How does a small helical protein grip a surface crowded with arginines? Their positive tips invite acidic partners, but water competes for those charges, and their long stems offer nonpolar surface as well. This is the problem posed by a site, made mostly of strands and loops, on the Transposase C of IS166 homeodomain protein from Planctomycetia.

Target sequence: MNEGAASEIAELERELNRLQRSIRLAIEAQLRKFAGRSFGSLAENQQVATSIHALLDRHGLRVRCSECGHPAILRVSPRGGLAKGAFVFDHTIEGRRTFHGGRATMPELRLVSKPARKNSSRKAVG

Starting binder, a 63-residue minibinder: MTLREIMRLAVKKGLKEKLSDNEIYETAVEIFKKESGKSEKEFEKKYGAEFSKVLDELTLELQ

Folding the sequences together gives this model.
């Protein structure tokens, strides 16, 4: 009968959740500063998108596709006749690769958790 | 057949017919199915990580 200890663990978890949410909000706020920008060249735009993905991935996050809401990787495609490329949302929806977006400048980024790893889940060690 | 071999065909068609990235993906999957007898799911599992990089590289090369 250790209700005091269980209550202390529950409070710790709530505090950790508050901290984790603060980190997510801070990342989102910083990325919002990039909205509407282009970074000088195709290569630089691609570098920025790759760096954003790497940062988000380390924190268990993805961008949310502005067209469909699915978790996506932000990528810069050379297709579409834009000299510095097109910012696209690159994702798999129901097992099919799908590309959305195509703007010349960085979209406003909203963040979501990485998909649960059900397909990469170790399918039960077992 | 390697991903790059499949994608060369798909991107050439895409440039000639002005296909979208989505349509080029569909073309690549169809070639893979015909050549290997495997499914789109197997294509994505095997090549999904590299697909977009190869798409972009070949677009620039063949354009």
């Amino acid at each position: 009968m250790n209700e005091g200890a269980a209550s202390e663990i529950a409070e710790l978890e709530r505090e950790l959740n508050r901290l984790q949410r603060s980190i997510r909000l801070a990342i989102e706020a910083q990325l919002r500063k990039f909205a509407g920008r282009s970074f000088g060249s195709l290569a630089e735009n691609q570098q920025v998108a790759t760096s954003i993905h790497a940062l988000l991935d380390r924190h268990g996050l993805r961008v949310r596709c502005s067209e469909c809401g699915h978790p996506a990787i932000l990528r810069v495609s050379p297709r579409g006749g834009l000299a510095k490329g097109a910012f696209v949302f690159d994702h798999t929806i129901e097992g099919r690769r799908t590309f959305h977006g195509g703007r010349a400048t960085m979209p406003e980024l909203r963040l979501v958790s990485k998909p649960a790893r059900k397909n990469s889940s170790r399918k039960a060690v077992g | 057949m390697t991903l790059r071999e499949i994608m060369r065909l798909a991107v050439k068609k895409g440039l000639k017919e002005k296909l979208s990235d989505n349509e080029i993906y569909e073309t690549a999957v169809e070639i893979f199915k015909k050549e290997s007898g495997k499914s789109e799911k197997e294509f994505e599992k095997k090549y999904g990580a590299e697909f977009s990089k190869v798409l972009d590289e070949l677009t620039l090369e063949l354009q």

All structures here are models, so every effect on binding is a prediction rather than a measurement.

The binder's second and third helices face the target's Arg75, Arg79, Arg96 and Arg97, along with Pro78 and Phe99. Each step makes one edit to the binder and compares it with the parent sequence, the best design up to that point.

## Step 1: Leu55

The edit p.Leu55Gln, in helix 3, is expected to hurt badly. Leucine only grazes the target's Arg75, Arg79 and Phe99, yet with glutamine the complex cannot be modelled reliably. A polar amide may be unwelcome beside the phenyl ring, and the edit is dropped.

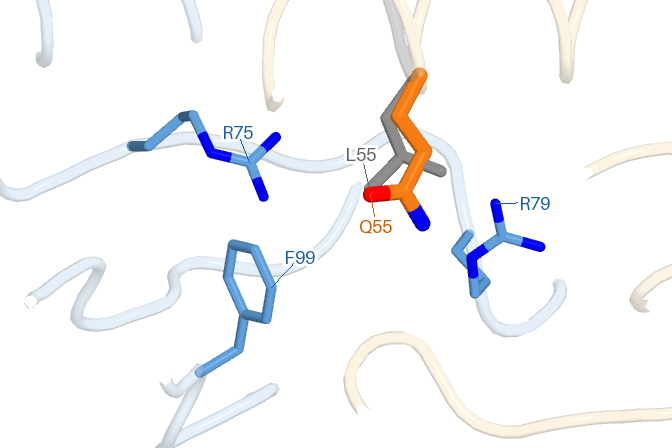
The edit p.Leu55Gln overlaid on the parent's pose, with the old side chain gray, the new one orange, and target Arg75, Arg79 and Phe99 blue. Throughout, dashed lines are the polar contacts of just the one model drawn; a bond that most other predictions lack is treated as absent in the text.

## Step 2: Thr59

With p.Thr59Glu, the design is a much poorer predicted binder. Threonine, on helix 3, rests against the target's Arg79 and hydrogen-bonds to it. Glutamate looks like a natural partner for arginine, but no dependable pose emerges, perhaps because it is too long. Threonine stays.

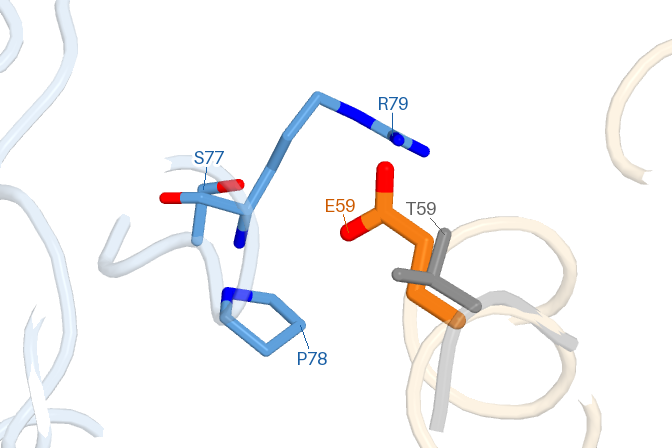
The edit p.Thr59Glu overlaid on the parent's pose, near target Ser77, Pro78 and Arg79.

## Step 3: Asp56

Also on helix 3, p.Asp56Val is expected to hurt greatly. Aspartate forms a salt bridge with the target's Arg75 and lies against Pro78. Valine cannot pair with a charge, which may explain why its placement on the target is uncertain. The parent sequence stands.

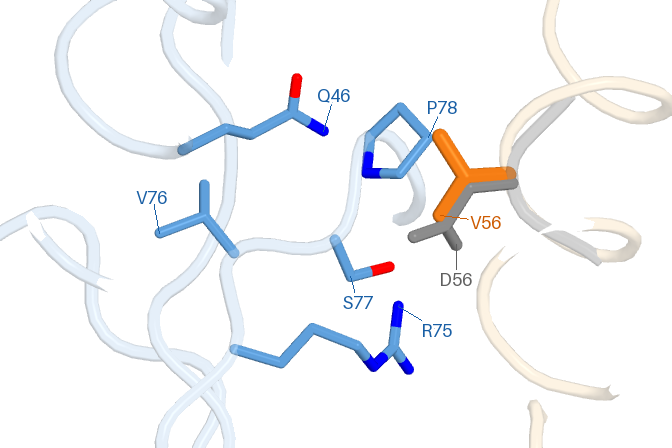
The edit p.Asp56Val overlaid on the parent's pose, near target Arg75, Ser77 and Pro78.

## Step 4: Glu44

Reversing a helix 3 charge through p.Glu44Arg gives a poorer predicted binder, which is set aside. Glutamate hydrogen-bonds to the target's Thr92 and pairs with Arg97. Arginine instead touches Gly95 and bonds to its backbone, plausibly repelled by Arg97. The salt bridge from binder Glu40 to target Arg96 also disappears.

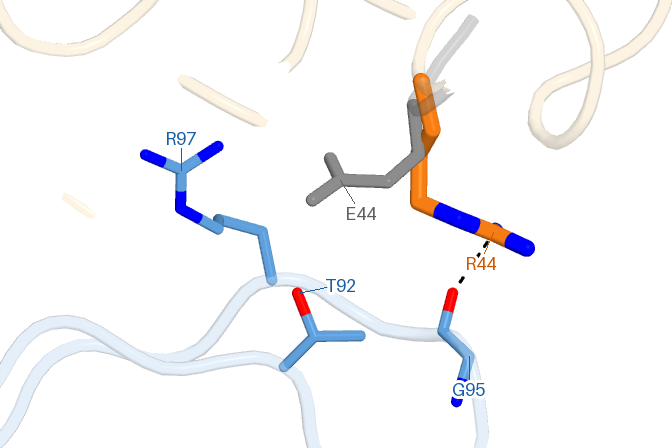
The edit p.Glu44Arg beside target Thr92, Gly95 and Arg97.

## Step 5: Glu40

The edit p.Glu40Gln is expected to help, and it enters the parent sequence. This helix 3 residue trades a salt bridge with the target's Arg96 for a hydrogen bond to the Gly95 backbone. Unlike a carboxylate, an amide can donate such a bond, and the charge may be dispensable because binder Glu26 also pairs with Arg96. Around target Arg79, the binder gains a hydrogen bond from the Leu19 backbone but loses the one from Thr59.

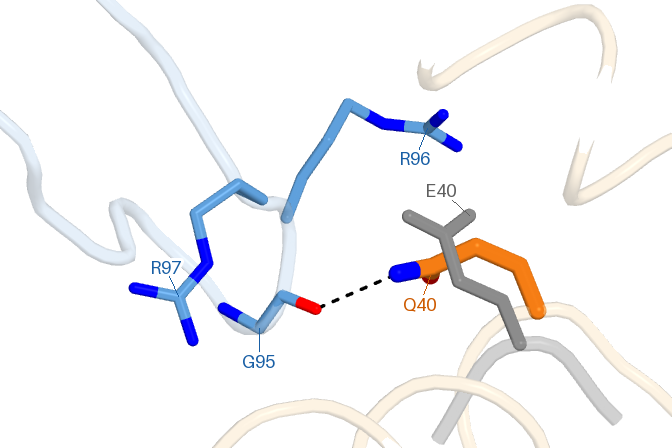
The edit p.Glu40Gln beside target Gly95, Arg96 and Arg97.

## Step 6: Tyr25

In helix 2, p.Tyr25Trp makes a far poorer predicted binder and is discarded. Both rings lie against the target's Arg97, but with tryptophan, binder Glu44 loses its bonds to Thr92 and Arg97. The larger ring may disturb its neighbours, even though binder Ser52 gains a hydrogen bond to Arg97.

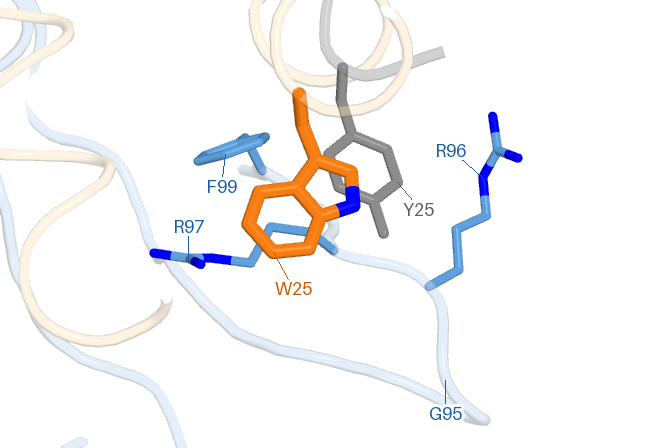
The edit p.Tyr25Trp beside target Arg96, Arg97 and Phe99.

## Step 7: Ser52

A large loss of predicted binding follows p.Ser52Leu. From helix 3, serine nestles against the target's Arg75 and hydrogen-bonds to Asp90. Leucine lacks the hydroxyl and probably crowds this polar spot, and the model settles on no trustworthy arrangement. Serine is retained.

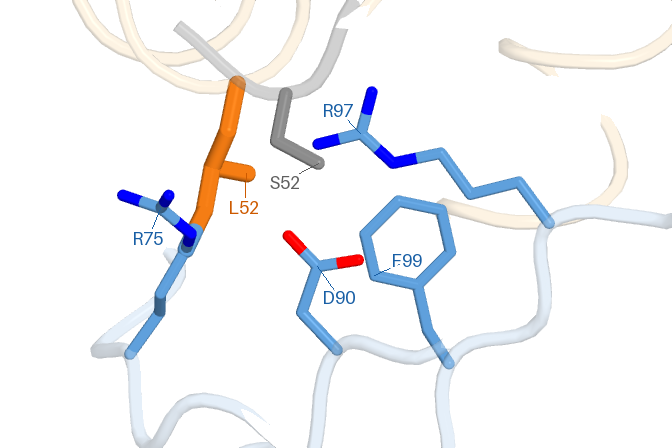
The edit p.Ser52Leu beside target Arg75, Asp90, Arg97 and Phe99.

## Step 8: Asp56

The edit p.Asp56Trp is expected to hurt severely, so it goes no further. Tryptophan spreads over the target's Arg75, Val76, Ser77, Pro78, Val88 and Phe99, and hydrogen-bonds to Ser77. However, Arg75 loses its salt bridges to both this position and binder Asp21. Wider contact apparently cannot replace that charge pairing.

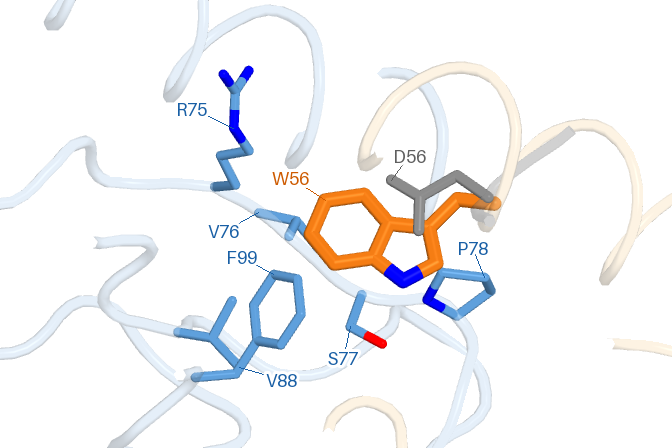
The edit p.Asp56Trp beside target Arg75, Val76, Ser77, Pro78, Val88 and Phe99.

## Step 9: Asp56

The p.Asp56Thr variant is a much poorer predicted binder, with no reliable pose, and is not kept. Threonine is small and polar but offers the target's Arg75 no negative charge, suggesting that polarity alone is not enough.

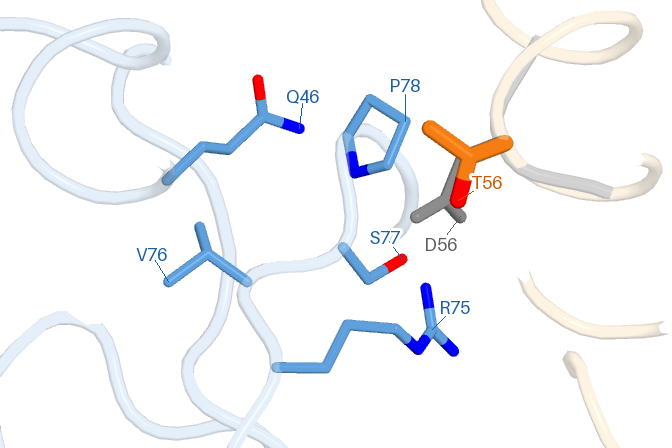
The edit p.Asp56Thr overlaid on the parent's pose, near target Arg75, Ser77 and Pro78.

## Step 10: Asp56

Removing the side chain with p.Asp56Gly is expected to hurt heavily, and the pose is again unresolved. Glycine may loosen the helix, but what it shares with valine, tryptophan and threonine is the missing carboxylate for the target's Arg75. Aspartate remains.

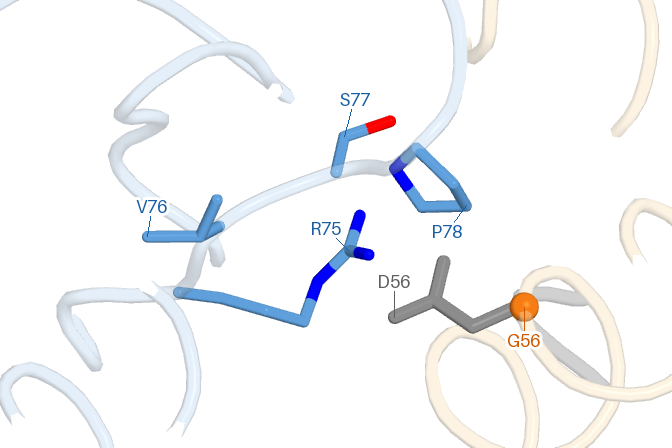
The edit p.Asp56Gly overlaid on the parent's pose, near target Arg75, Ser77 and Pro78.

## Step 11: Gln63

At the binder's C-terminus, p.Gln63Lys yields a poorer predicted binder and is left out. Glutamine just brushes the target's Pro78, while lysine makes no lasting contact. So small a change in contacts explains little, though added positive charge may be unfavorable near the arginines.

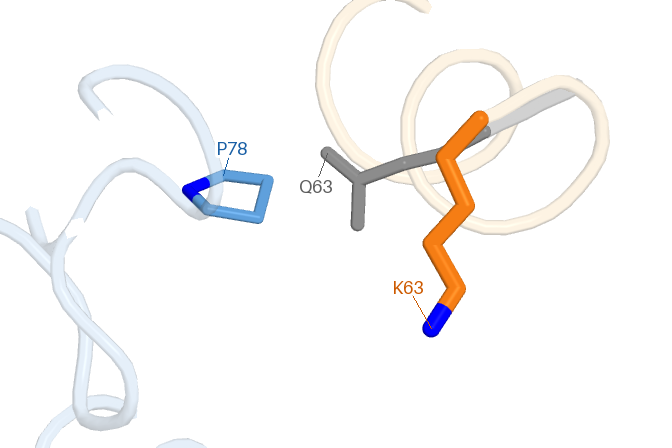
The edit p.Gln63Lys beside target Pro78.

## Step 12: Phe51

The helix 3 edit p.Phe51Tyr is expected to make little difference. Either ring sits against the target's Phe99, so the hydroxyl seems tolerated. Elsewhere, binder Ser52 gains a hydrogen bond to target Arg97, while binder Asp21 loses its salt bridge to target Arg75. The parent sequence keeps phenylalanine.

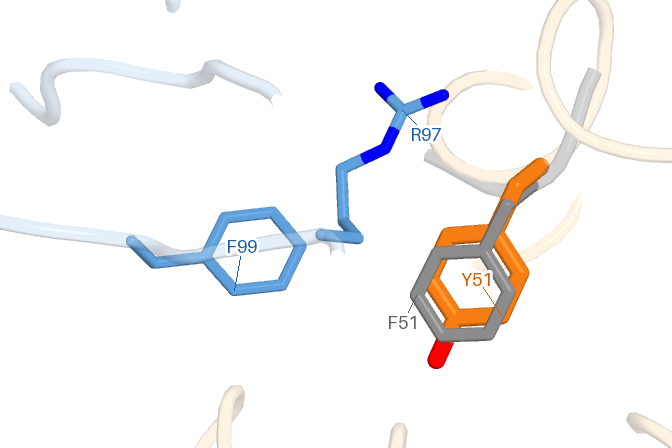
The edit p.Phe51Tyr beside target Arg97 and Phe99.

## Step 13: Tyr25

With p.Tyr25Met, the design is a far poorer predicted binder, so tyrosine stays. Methionine still reaches the target's Arg97, but the binder shifts and its Gln40 loses the bond to the target's Gly95 backbone. Since both a larger ring and a flexible chain fare badly, tyrosine's particular shape, or its hydroxyl, seems to matter.

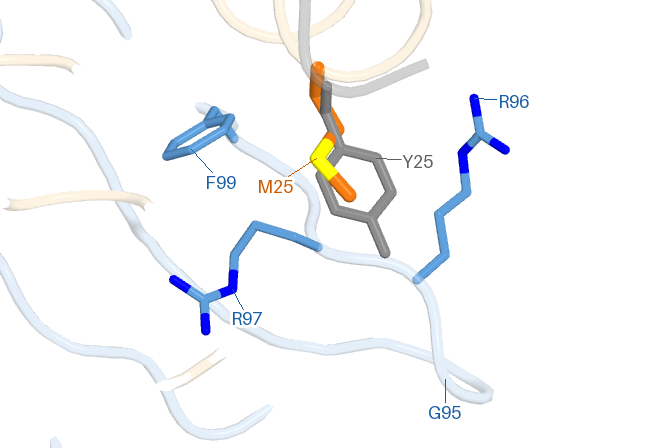
The edit p.Tyr25Met beside target Gly95, Arg96, Arg97 and Phe99.

## Step 14: Glu44

The edit p.Glu44Met is expected to help and is carried forward. Glutamate's hydrogen bond to the target's Thr92 and salt bridge with Arg97 give way to nonpolar contact with both, and binder Ser52 gains a hydrogen bond to Arg97. Methionine may fit here at a lower cost in shed water, without the repulsion that arginine probably meets.

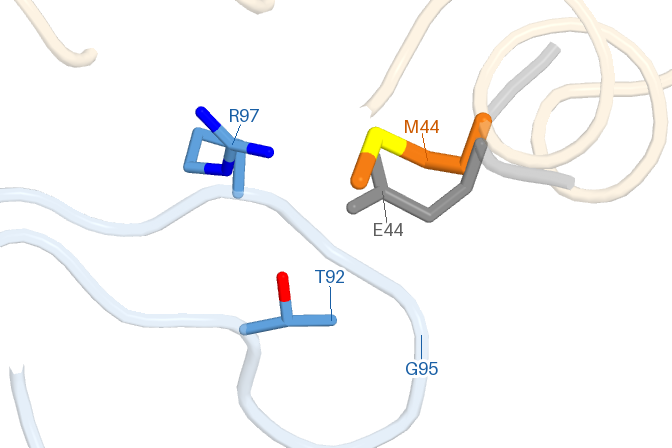
The edit p.Glu44Met beside target Thr92, Gly95 and Arg97.

## Step 15: Lys45

Predicted binding is essentially unchanged by p.Lys45Leu, which is not adopted. Neither side chain keeps a hold on the target, consistent with this helix 3 position lying outside the interface.

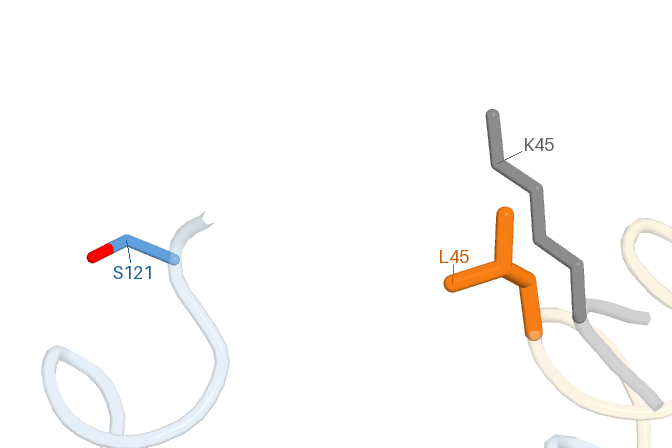
The edit p.Lys45Leu shown with target Ser121.

## Step 16: Leu55

The edit p.Leu55Met produces a better predicted binder and joins the parent sequence. Where leucine skims the target's Arg75 and Phe99, methionine settles against Arg79 and Phe99. Arg79 also gains a salt bridge from binder Asp56 and a hydrogen bond from binder Thr59. Given the result with glutamine, the position seems to suit a side chain that is flexible but still nonpolar.

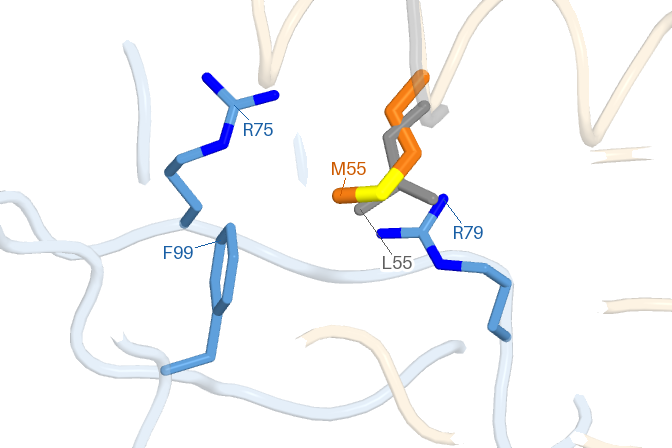
The edit p.Leu55Met beside target Arg75, Arg79 and Phe99.

## What this target wants

The best design combines p.Glu40Gln, p.Glu44Met and p.Leu55Met. It is a far better predicted binder than the starting design, and its interface is modelled with confidence.

Final sequence: MTLREIMRLAVKKGLKEKLSDNEIYETAVEIFKKESGKSQKEFMKKYGAEFSKVMDELTLELQ

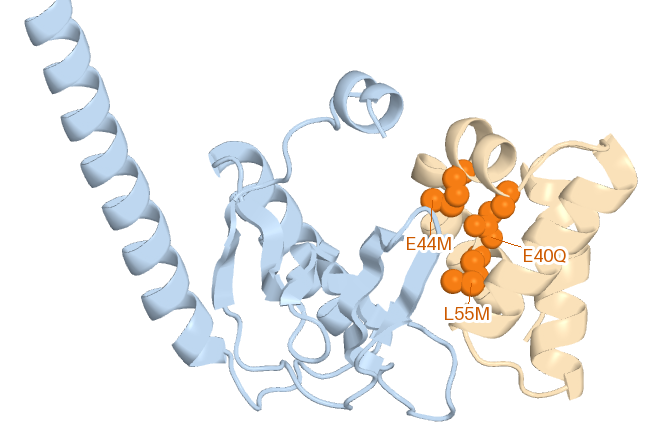
The whole final complex, with the target pale blue, the binder pale orange, and side chains that differ from the start as orange spheres.

The predictions favor keeping binder Asp56 to pair with target Arg75 and Arg79, flanked by small hydroxyl side chains: Ser52 for target Asp90 and Arg97, and Thr59 for target Arg79. On helix 2, they favor Tyr25 against target Arg97. Binder Asp21, Asn22 and Glu26 bond to target Arg79, the Phe99 backbone and Arg96 respectively, though no edit tests them.

Elsewhere, the models prefer neutral partners. Binder Gln40 ends up hydrogen-bonded to target Arg96, Met44 covers target Thr92 and Arg97, and Met55 lies against target Arg79 and Phe99, with either phenylalanine or tyrosine at binder position 51.

The predictions argue against new positive charge at binder positions 44 and 63, bulk at 52, glutamate at 59, a polar amide at 55, and the loss of Tyr25 or Asp56. On this arginine-rich surface, they favor a few well-placed acids supported by close nonpolar packing.